Designing a minibinder against peptidyl-tRNA hydrolase

The target was a eukaryotic peptidyl-tRNA hydrolase.

Target sequence: MLKIKVPIEEAQPEDPSEEESNDETPYKMVLAIRSDLKMQKGKAAAQCCHATLGAYKKAVKNDSKAVQRWSRGGQAKITVQVPNEEEMDNIALQAKAANLITYTVADAGRTQVAPGSRTVLAIGPGPVASIDKITKHLKLY

Starting binder: DDDDDDDDDFDKLAEAYGLDVDEVAEIFLRLLDQFIRRNGGDMDEESFEAFWRAFEAALRRAAAERRRS

Here is the predicted structure of the unmutated complex.
């Protein structure tokens, strides 16, 4: 398993409930990595970095409360495999239909993969239950 | 002049600093986690620029530590 931070249950600061709802619904981000591209560990990690940043920036603009909840919950990031582009596209469509943030990294093709290869799909941050309905059949990376 | 490659930035950064790409990615993610924890949904451009400066500083520190081996 790639050592992207695993969920930390309640190690984060305990605010005494100030804002609108003190919702304890768990939030996560899933990073779906194209395993058929056979990226070496460093390349896959770099692509995951780009995916995380892209999804975060998009979520700040479009669903900043999801970002806030995810951040307070420890910023769980789960890496999974998708075996080909078709499966990645299918997962992305399901995530979009569920109103989840999605972001896809397209590599410039300078190393290891062909130009324009879509290497990692980020889904979230969003509710664990919503994301699990779409991604729980995928193997961990 | 083309220094805007997102993937080549990590490969080029690793080469420039004498680090593995894994190491560059790990540093980036650790700092990004810290940044998101501090800012959450309240990100602004000033804070984001500070994140990039912190990332560069961390790469320099890692490179210096490597030279001591």
């Amino acid at each position: 398993m790639l050592k992207i931070k695993v969920p930390i249950e309640e190690a984060q600061p305990e605010d005494p409930s100030e804002e609108e709802s003190n919702d304890e619904t768990p939030y996560k981000m899933v990073l779906a990595i194209r395993s058929d591209l056979k990226m070496q560990k460093g390349k896959a990690a770099a692509q995951c970095c780009h995916a995380t940043l892209g999804a975060y920036k998009k979520a700040v603009k479009n669903d900043s409360k999801a970002v806030q909840r995810w951040s307070r919950g420890g910023q769980a990031k789960i890496t999974v495999q998708v075996p080909n582009e078709e499966e990645m596209d299918n997962i992305a469509l399901q995530a979009k239909a569920a109103n989840l943030i999605t972001y896809t990294v397209a590599d410039a093709g300078r190393t290891q993969v062909a130009p324009g290869s879509r290497t990692v799909l980020a889904i979230g941050p969003g509710p664990v239950a919503s994301i699990d309905k779409i991604t729980k059949h995928l193997k961990l990376y | 002049d083309d220094d805007d490659d997102d993937d080549d930035d990590f490969d080029k950064l690793a080469e420039a600093y004498g680090l593995d790409v894994d190491e560059v990615a790990e540093i980036f993610l650790r700092l990004l986690d810290q940044f998101i924890r501090r800012n959450g949904g309240d990100m602004d451009e000033e804070s984001f620029e500070a994140f990039w400066r912190a990332f560069e500083a961390a790469l320099r520190r890692a490179a210096a530590e490597r030279r001591r081996s």

All structures and binding outcomes described here were computed predictions, not measurements.

We began with Asp33→Leu in the binder's second helix, which was predicted to destabilize the complex greatly. Aspartate had formed a salt bridge with target Lys77 and a hydrogen bond to the backbone of Gln75. Leucine can do neither, which probably explains why no reliable placement emerged. The starting design remained the parent.

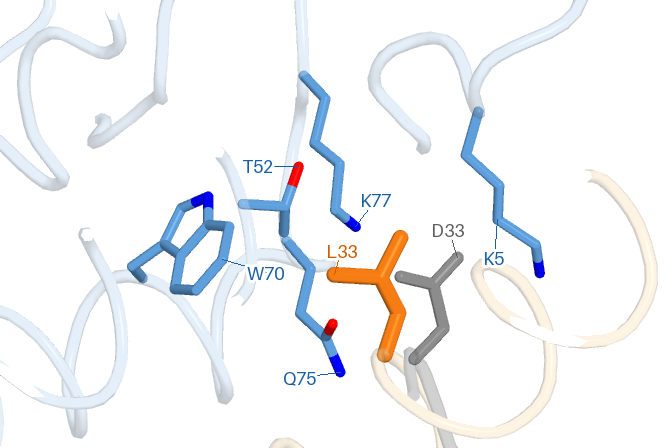
Asp33→Leu overlaid on the earlier pose near target Gln75 and Lys77, with the old side chain gray, the new one orange and target residues blue. Throughout, dashed lines are the polar contacts of just the one model drawn; a bond that most other predictions lack is treated as absent in the text.

With Asp5→Leu, in the binder's acidic N-terminal loop, computed binding went up sharply. Aspartate had paired with target Arg110, whereas leucine lay against target His50 and made a backbone hydrogen bond to it. A nonpolar side chain apparently gave the loop a better resting place. This variant became the parent.

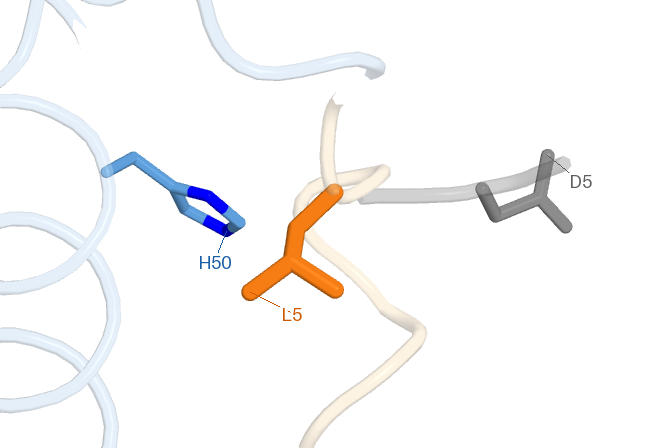
Asp5→Leu beside target His50, with the old binder overlaid on the new pose.

Leu5→Gln, at the same position, greatly reduced predicted binding. The contacts with target His50 gave way to an uncertain binding mode. Glutamine has the same backbone, so leucine's hydrophobic side chain was probably what had mattered. We kept Leu5.

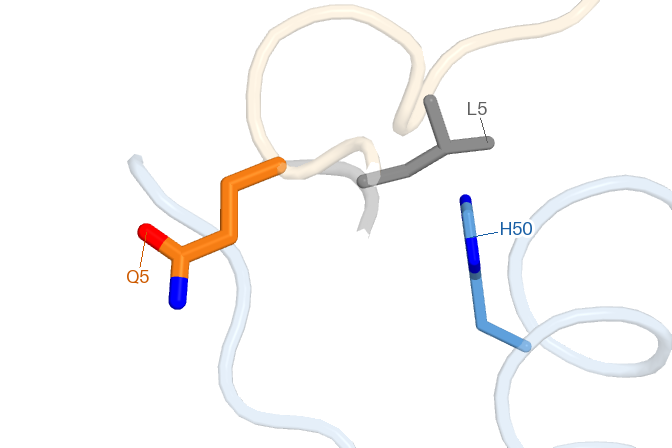
Leu5→Gln beside target His50.

Ile36→Val, in the second helix, was predicted to destabilize the complex severely. Valine, one carbon smaller, still touched target Tyr56 and Gln75 but lost Trp70 and the backbone hydrogen bond to Ser71. The binder shifted, and its Val21 and Ala25 left target Gly42 and Ala45. Ile36 stayed.

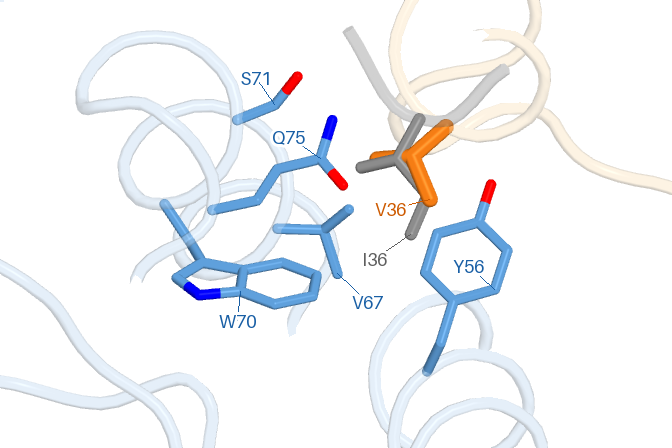
Ile36→Val among target Tyr56, Trp70, Ser71 and Gln75.

Val21→Leu, earlier in that helix, improved predicted binding. Valine had reached only target Gly42, while the longer leucine also covered Lys43 and Ala46, plausibly burying more surface. Binder Asp11 gained a salt bridge with target Lys43 too. Leu21 was carried forward.

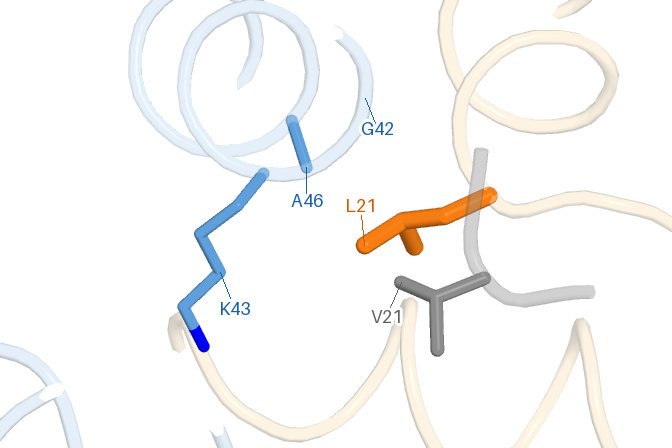
Val21→Leu against target Gly42, Lys43 and Ala46.

After Leu32→Phe, in the middle of the helix, predicted binding was essentially unchanged. The ring kept leucine's contacts with target Thr52 and Leu53 and added Tyr56, but binder Phe48 lost touch with target Lys57, perhaps offsetting the gain. The parent was retained.

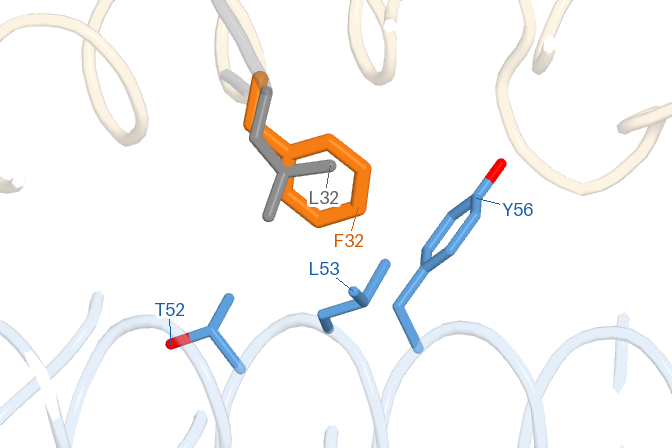
Leu32→Phe beside target Thr52, Leu53 and Tyr56.

Computed binding went down steeply with Arg37→Asp, late in the second helix. Both side chains only grazed target Ser71 and Gln75, so local contacts did not explain the drop, although the distant binder Leu5 came off target His50. The charge reversal was discarded.

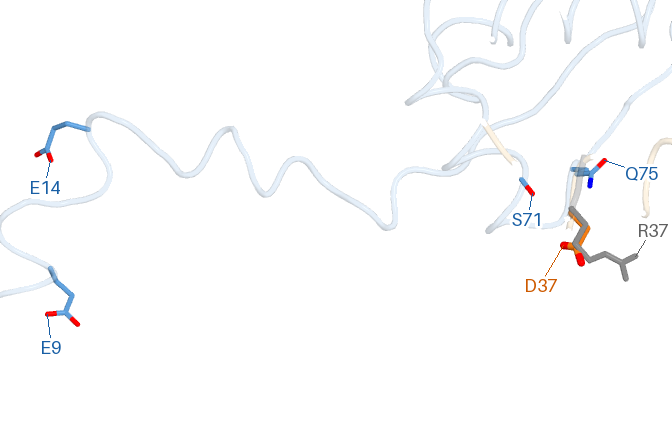
Arg37→Asp with target Glu9, Glu14, Ser71 and Gln75.

Together, Asp7→Glu, Asp8→Asn and Leu29→Pro greatly reduced predicted binding. In the parent's loop, Asp7 had contacted target His50 and Asp107, and Asp8 had touched Arg110. Binder Leu29 had rested on target Cys49. The variant had no dependable placement and was dropped. Proline within a helix is a natural suspect, but it was not tested alone.

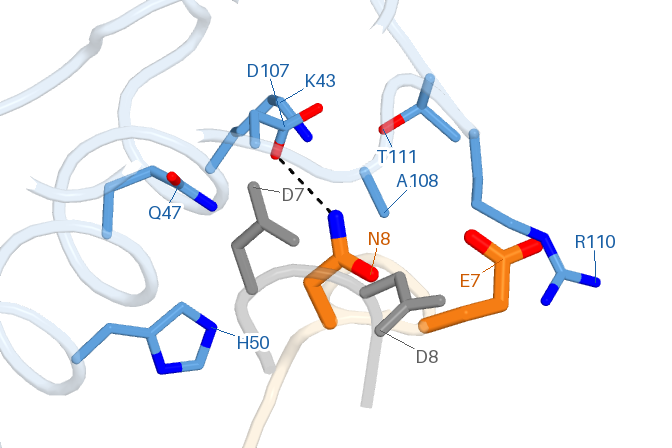
Asp7→Glu and Asp8→Asn near target His50, Asp107 and Arg110.

The combination of Asp7→Pro, Asp11→Glu, Asp22→Glu and Leu32→Phe was predicted to stabilize the complex. Pro7 gave up aspartate's contacts, including a potentially repulsive approach to target Asp107. In the first helix, the longer Glu11 bridged target Lys43 and Arg110 and pressed against Thr111, though it also neared Asp107. Glu22 skimmed target Lys41 and Gly42, and Phe32 again reached Tyr56. Binder Asp8 took over from Leu5 against target His50. No single substitution could be credited, and all four entered the parent.

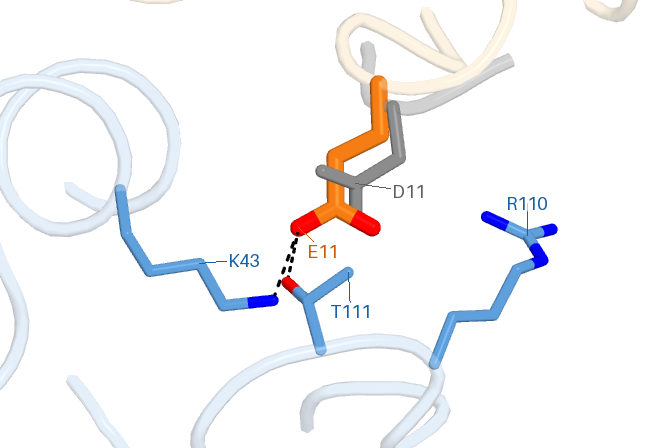
Asp11→Glu among target Lys43, Arg110 and Thr111.

A variant carrying Asp8→Ala, Phe35→His, Arg37→Phe and Trp52→Asp sent computed binding far down. Ala8 moved from target His50 to Arg110, and Phe37 stayed peripheral. Binder Phe35 and Trp52 had covered target Tyr56 and Leu53, but their more polar replacements made no lasting contact, and the binder shifted. Losing that aromatic packing was a likely cause. We kept none of these substitutions.

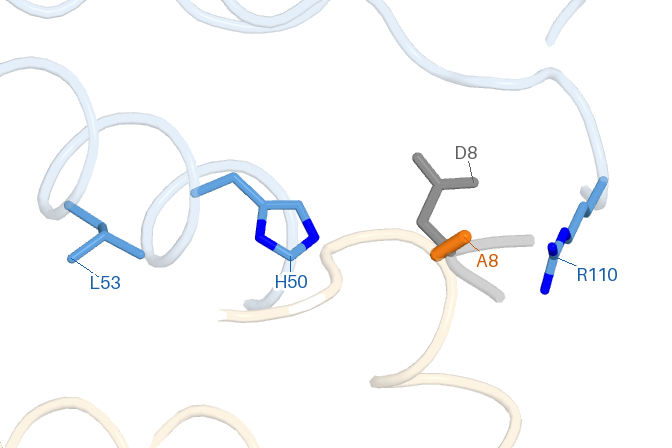
Asp8→Ala with target His50, Leu53 and Arg110.

Ala25→Gln, Phe28→Leu and Asn39→Gln, all in the second helix, were jointly predicted to destabilize the complex greatly. Ala25 had sat against target Ala45, Phe28 had covered Cys49 and Leu53, and Asn39 had only brushed Tyr56. Crowding at position 25 or a smaller side chain at 28 might explain why the binder could no longer be placed reliably. The parent stood.

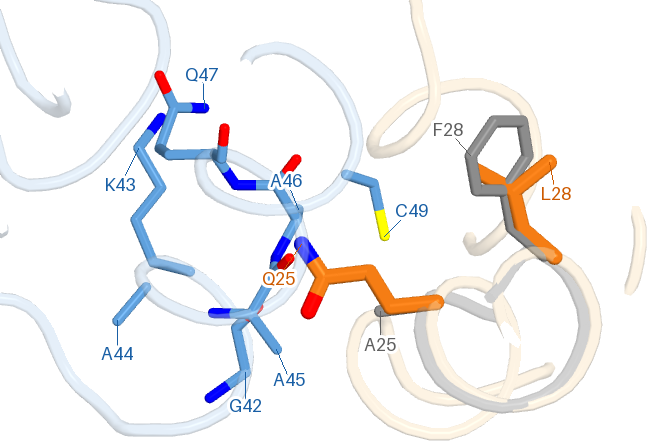
Ala25→Gln and Phe28→Leu overlaid on the earlier pose near target Ala45, Ala46 and Cys49.

Predicted binding was also greatly reduced by Asp9→Trp, Phe32→Arg and Arg37→Thr, and no credible arrangement emerged. The variant removed Asp9's salt bridge with target Arg110 and put a charge where Phe32 had met target Thr52, Leu53 and Tyr56. Either could have been costly, while Arg37 had made little contact. This set was rejected.

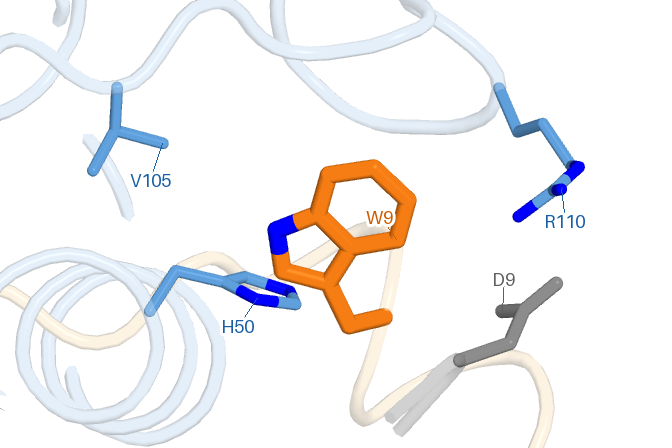
Asp9→Trp overlaid on the earlier pose near target His50, Val105 and Arg110.

We then returned to Ile36→Val, which on this parent left predicted binding about the same. Valine now preserved the packing against target Tyr56, Trp70 and Gln75 and the backbone bond to Ser71, although binder Glu11 lost its bridge to target Arg110. The substitutions acquired since the earlier attempt may have steadied the helix. We retained isoleucine.

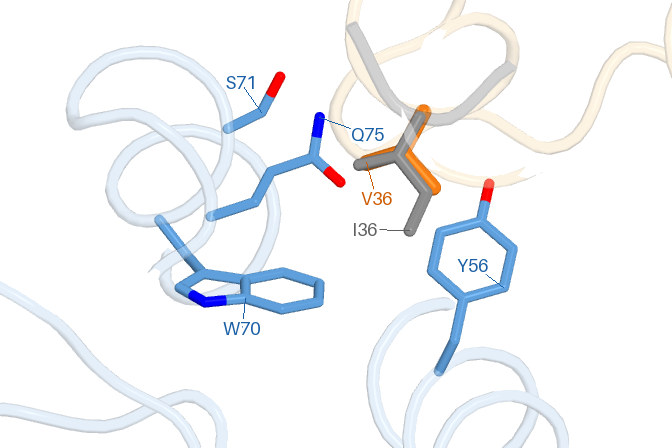
Ile36→Val with target Tyr56, Trp70, Ser71 and Gln75.

With Ile36→Tyr, computed binding fell a long way. The model found no convincing position for the binder, suggesting that the space between target Tyr56, Trp70 and Gln75 could not take a large ring. Again the parent was kept.

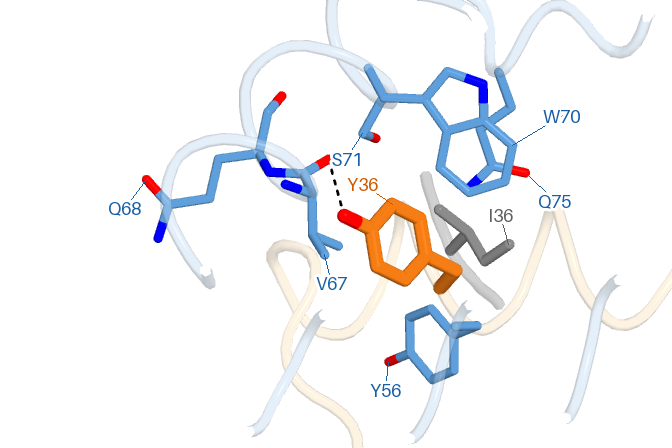
Ile36→Tyr near target Tyr56, Trp70 and Gln75.

Glu22→Asp, Ile36→Leu and Met43→Glu together reduced predicted binding. Position 22 remained marginal. Leu36 kept isoleucine's packing but lost the backbone bond to target Ser71, and Glu43, in the loop after the second helix, traded target Tyr56 for Val60. Binder Phe32 also slipped off target Leu53. The cost could not be assigned to one substitution, and none was retained.

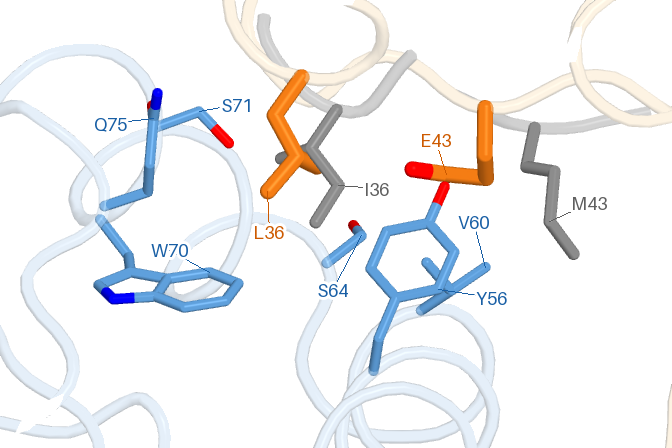
Ile36→Leu and Met43→Glu near target Tyr56, Val60, Trp70 and Ser71.

Computed binding went up with Leu29→Met, Gly41→Pro and Met43→Ala. The longer, flexible Met29 extended from target Cys49 to Thr52 and Lys77. Where glycine had hardly made contact, Pro41 settled against target Ser64, Val67 and Gln68, perhaps stiffening its loop as well. Ala43 still touched target Tyr56, now joined by binder Phe48. The three were carried forward as a group, their separate effects unknown.

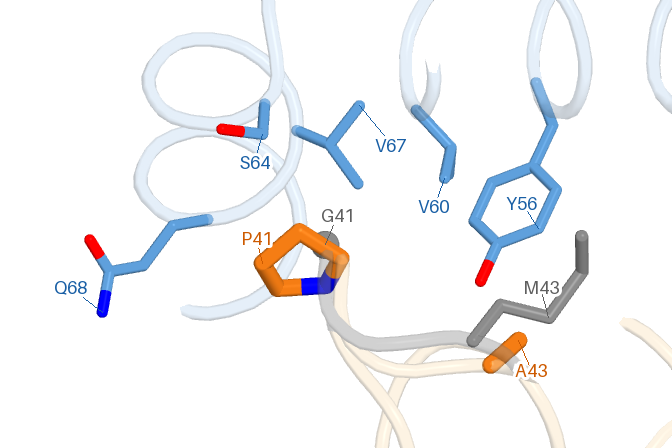
Gly41→Pro and Met43→Ala beside target Tyr56, Ser64, Val67 and Gln68.

Asp8→Ser, Lys12→Arg and Phe32→Tyr were predicted to destabilize the complex. Ser8 gained a backbone hydrogen bond to target His50, and Tyr32 kept phenylalanine's partners, but binder Ile36 lost its packing on target Ser71. Arg12 pressed against target Arg110, which lysine had only brushed, so like-charge repulsion may have contributed. The parent was kept.

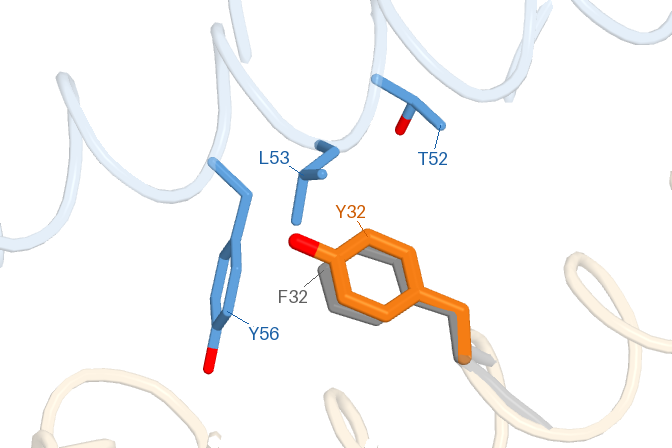
Phe32→Tyr against target Thr52, Leu53 and Tyr56.

That parent was the best design overall, with a confidently modelled interface and far better predicted binding than the start. It carried Asp5→Leu, Asp7→Pro, Asp11→Glu, Val21→Leu, Asp22→Glu, Leu29→Met, Leu32→Phe, Gly41→Pro and Met43→Ala.

Final binder: DDDDLDPDDFEKLAEAYGLDLEEVAEIFMRLFDQFIRRNGPDADEESFEAFWRAFEAALRRAAAERRRS

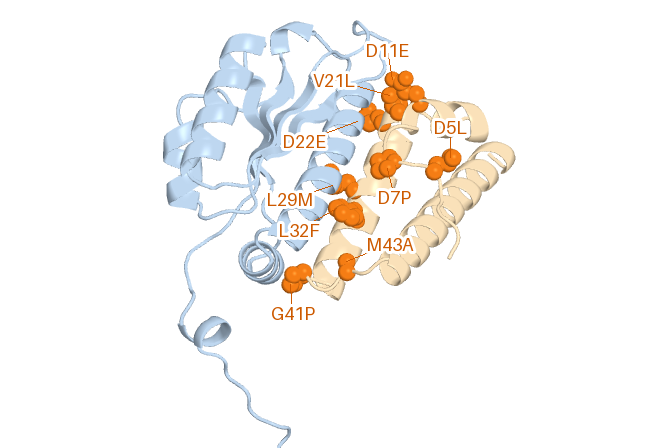
The final complex, with the target pale blue, the binder pale orange and side chains that differ from the start as orange spheres.

The predictions favored a nonpolar face laid along the target helix from Gly42 to Lys57. On the binder, that meant leucine at 21, a small alanine at 25, methionine at 29, and aromatic rings at 10, 28, 32, 35, 48 and 52, although leucine served equally well at 32 when compared alone. Position 36, beside target Tyr56 and Trp70, suited a compact branched side chain, with isoleucine more dependable than valine. Pro41 and Ala43 accompanied a gain nearby. Leucine was favored over aspartate or glutamine at 5, even though its contact with target His50 did not last.

Around that core, the favored design set acids against the target's lysines: Glu11 with Lys43, Glu22 with Lys41 and, most directly tested, Asp33 with Lys77. The predictions argued against removing that last acid, putting tyrosine at 36 or reversing the charge at 37. More tentatively, because the evidence came from combined substitutions, they disfavored proline within the second helix, polar replacements for the core aromatics and added positive bulk beside target Arg110.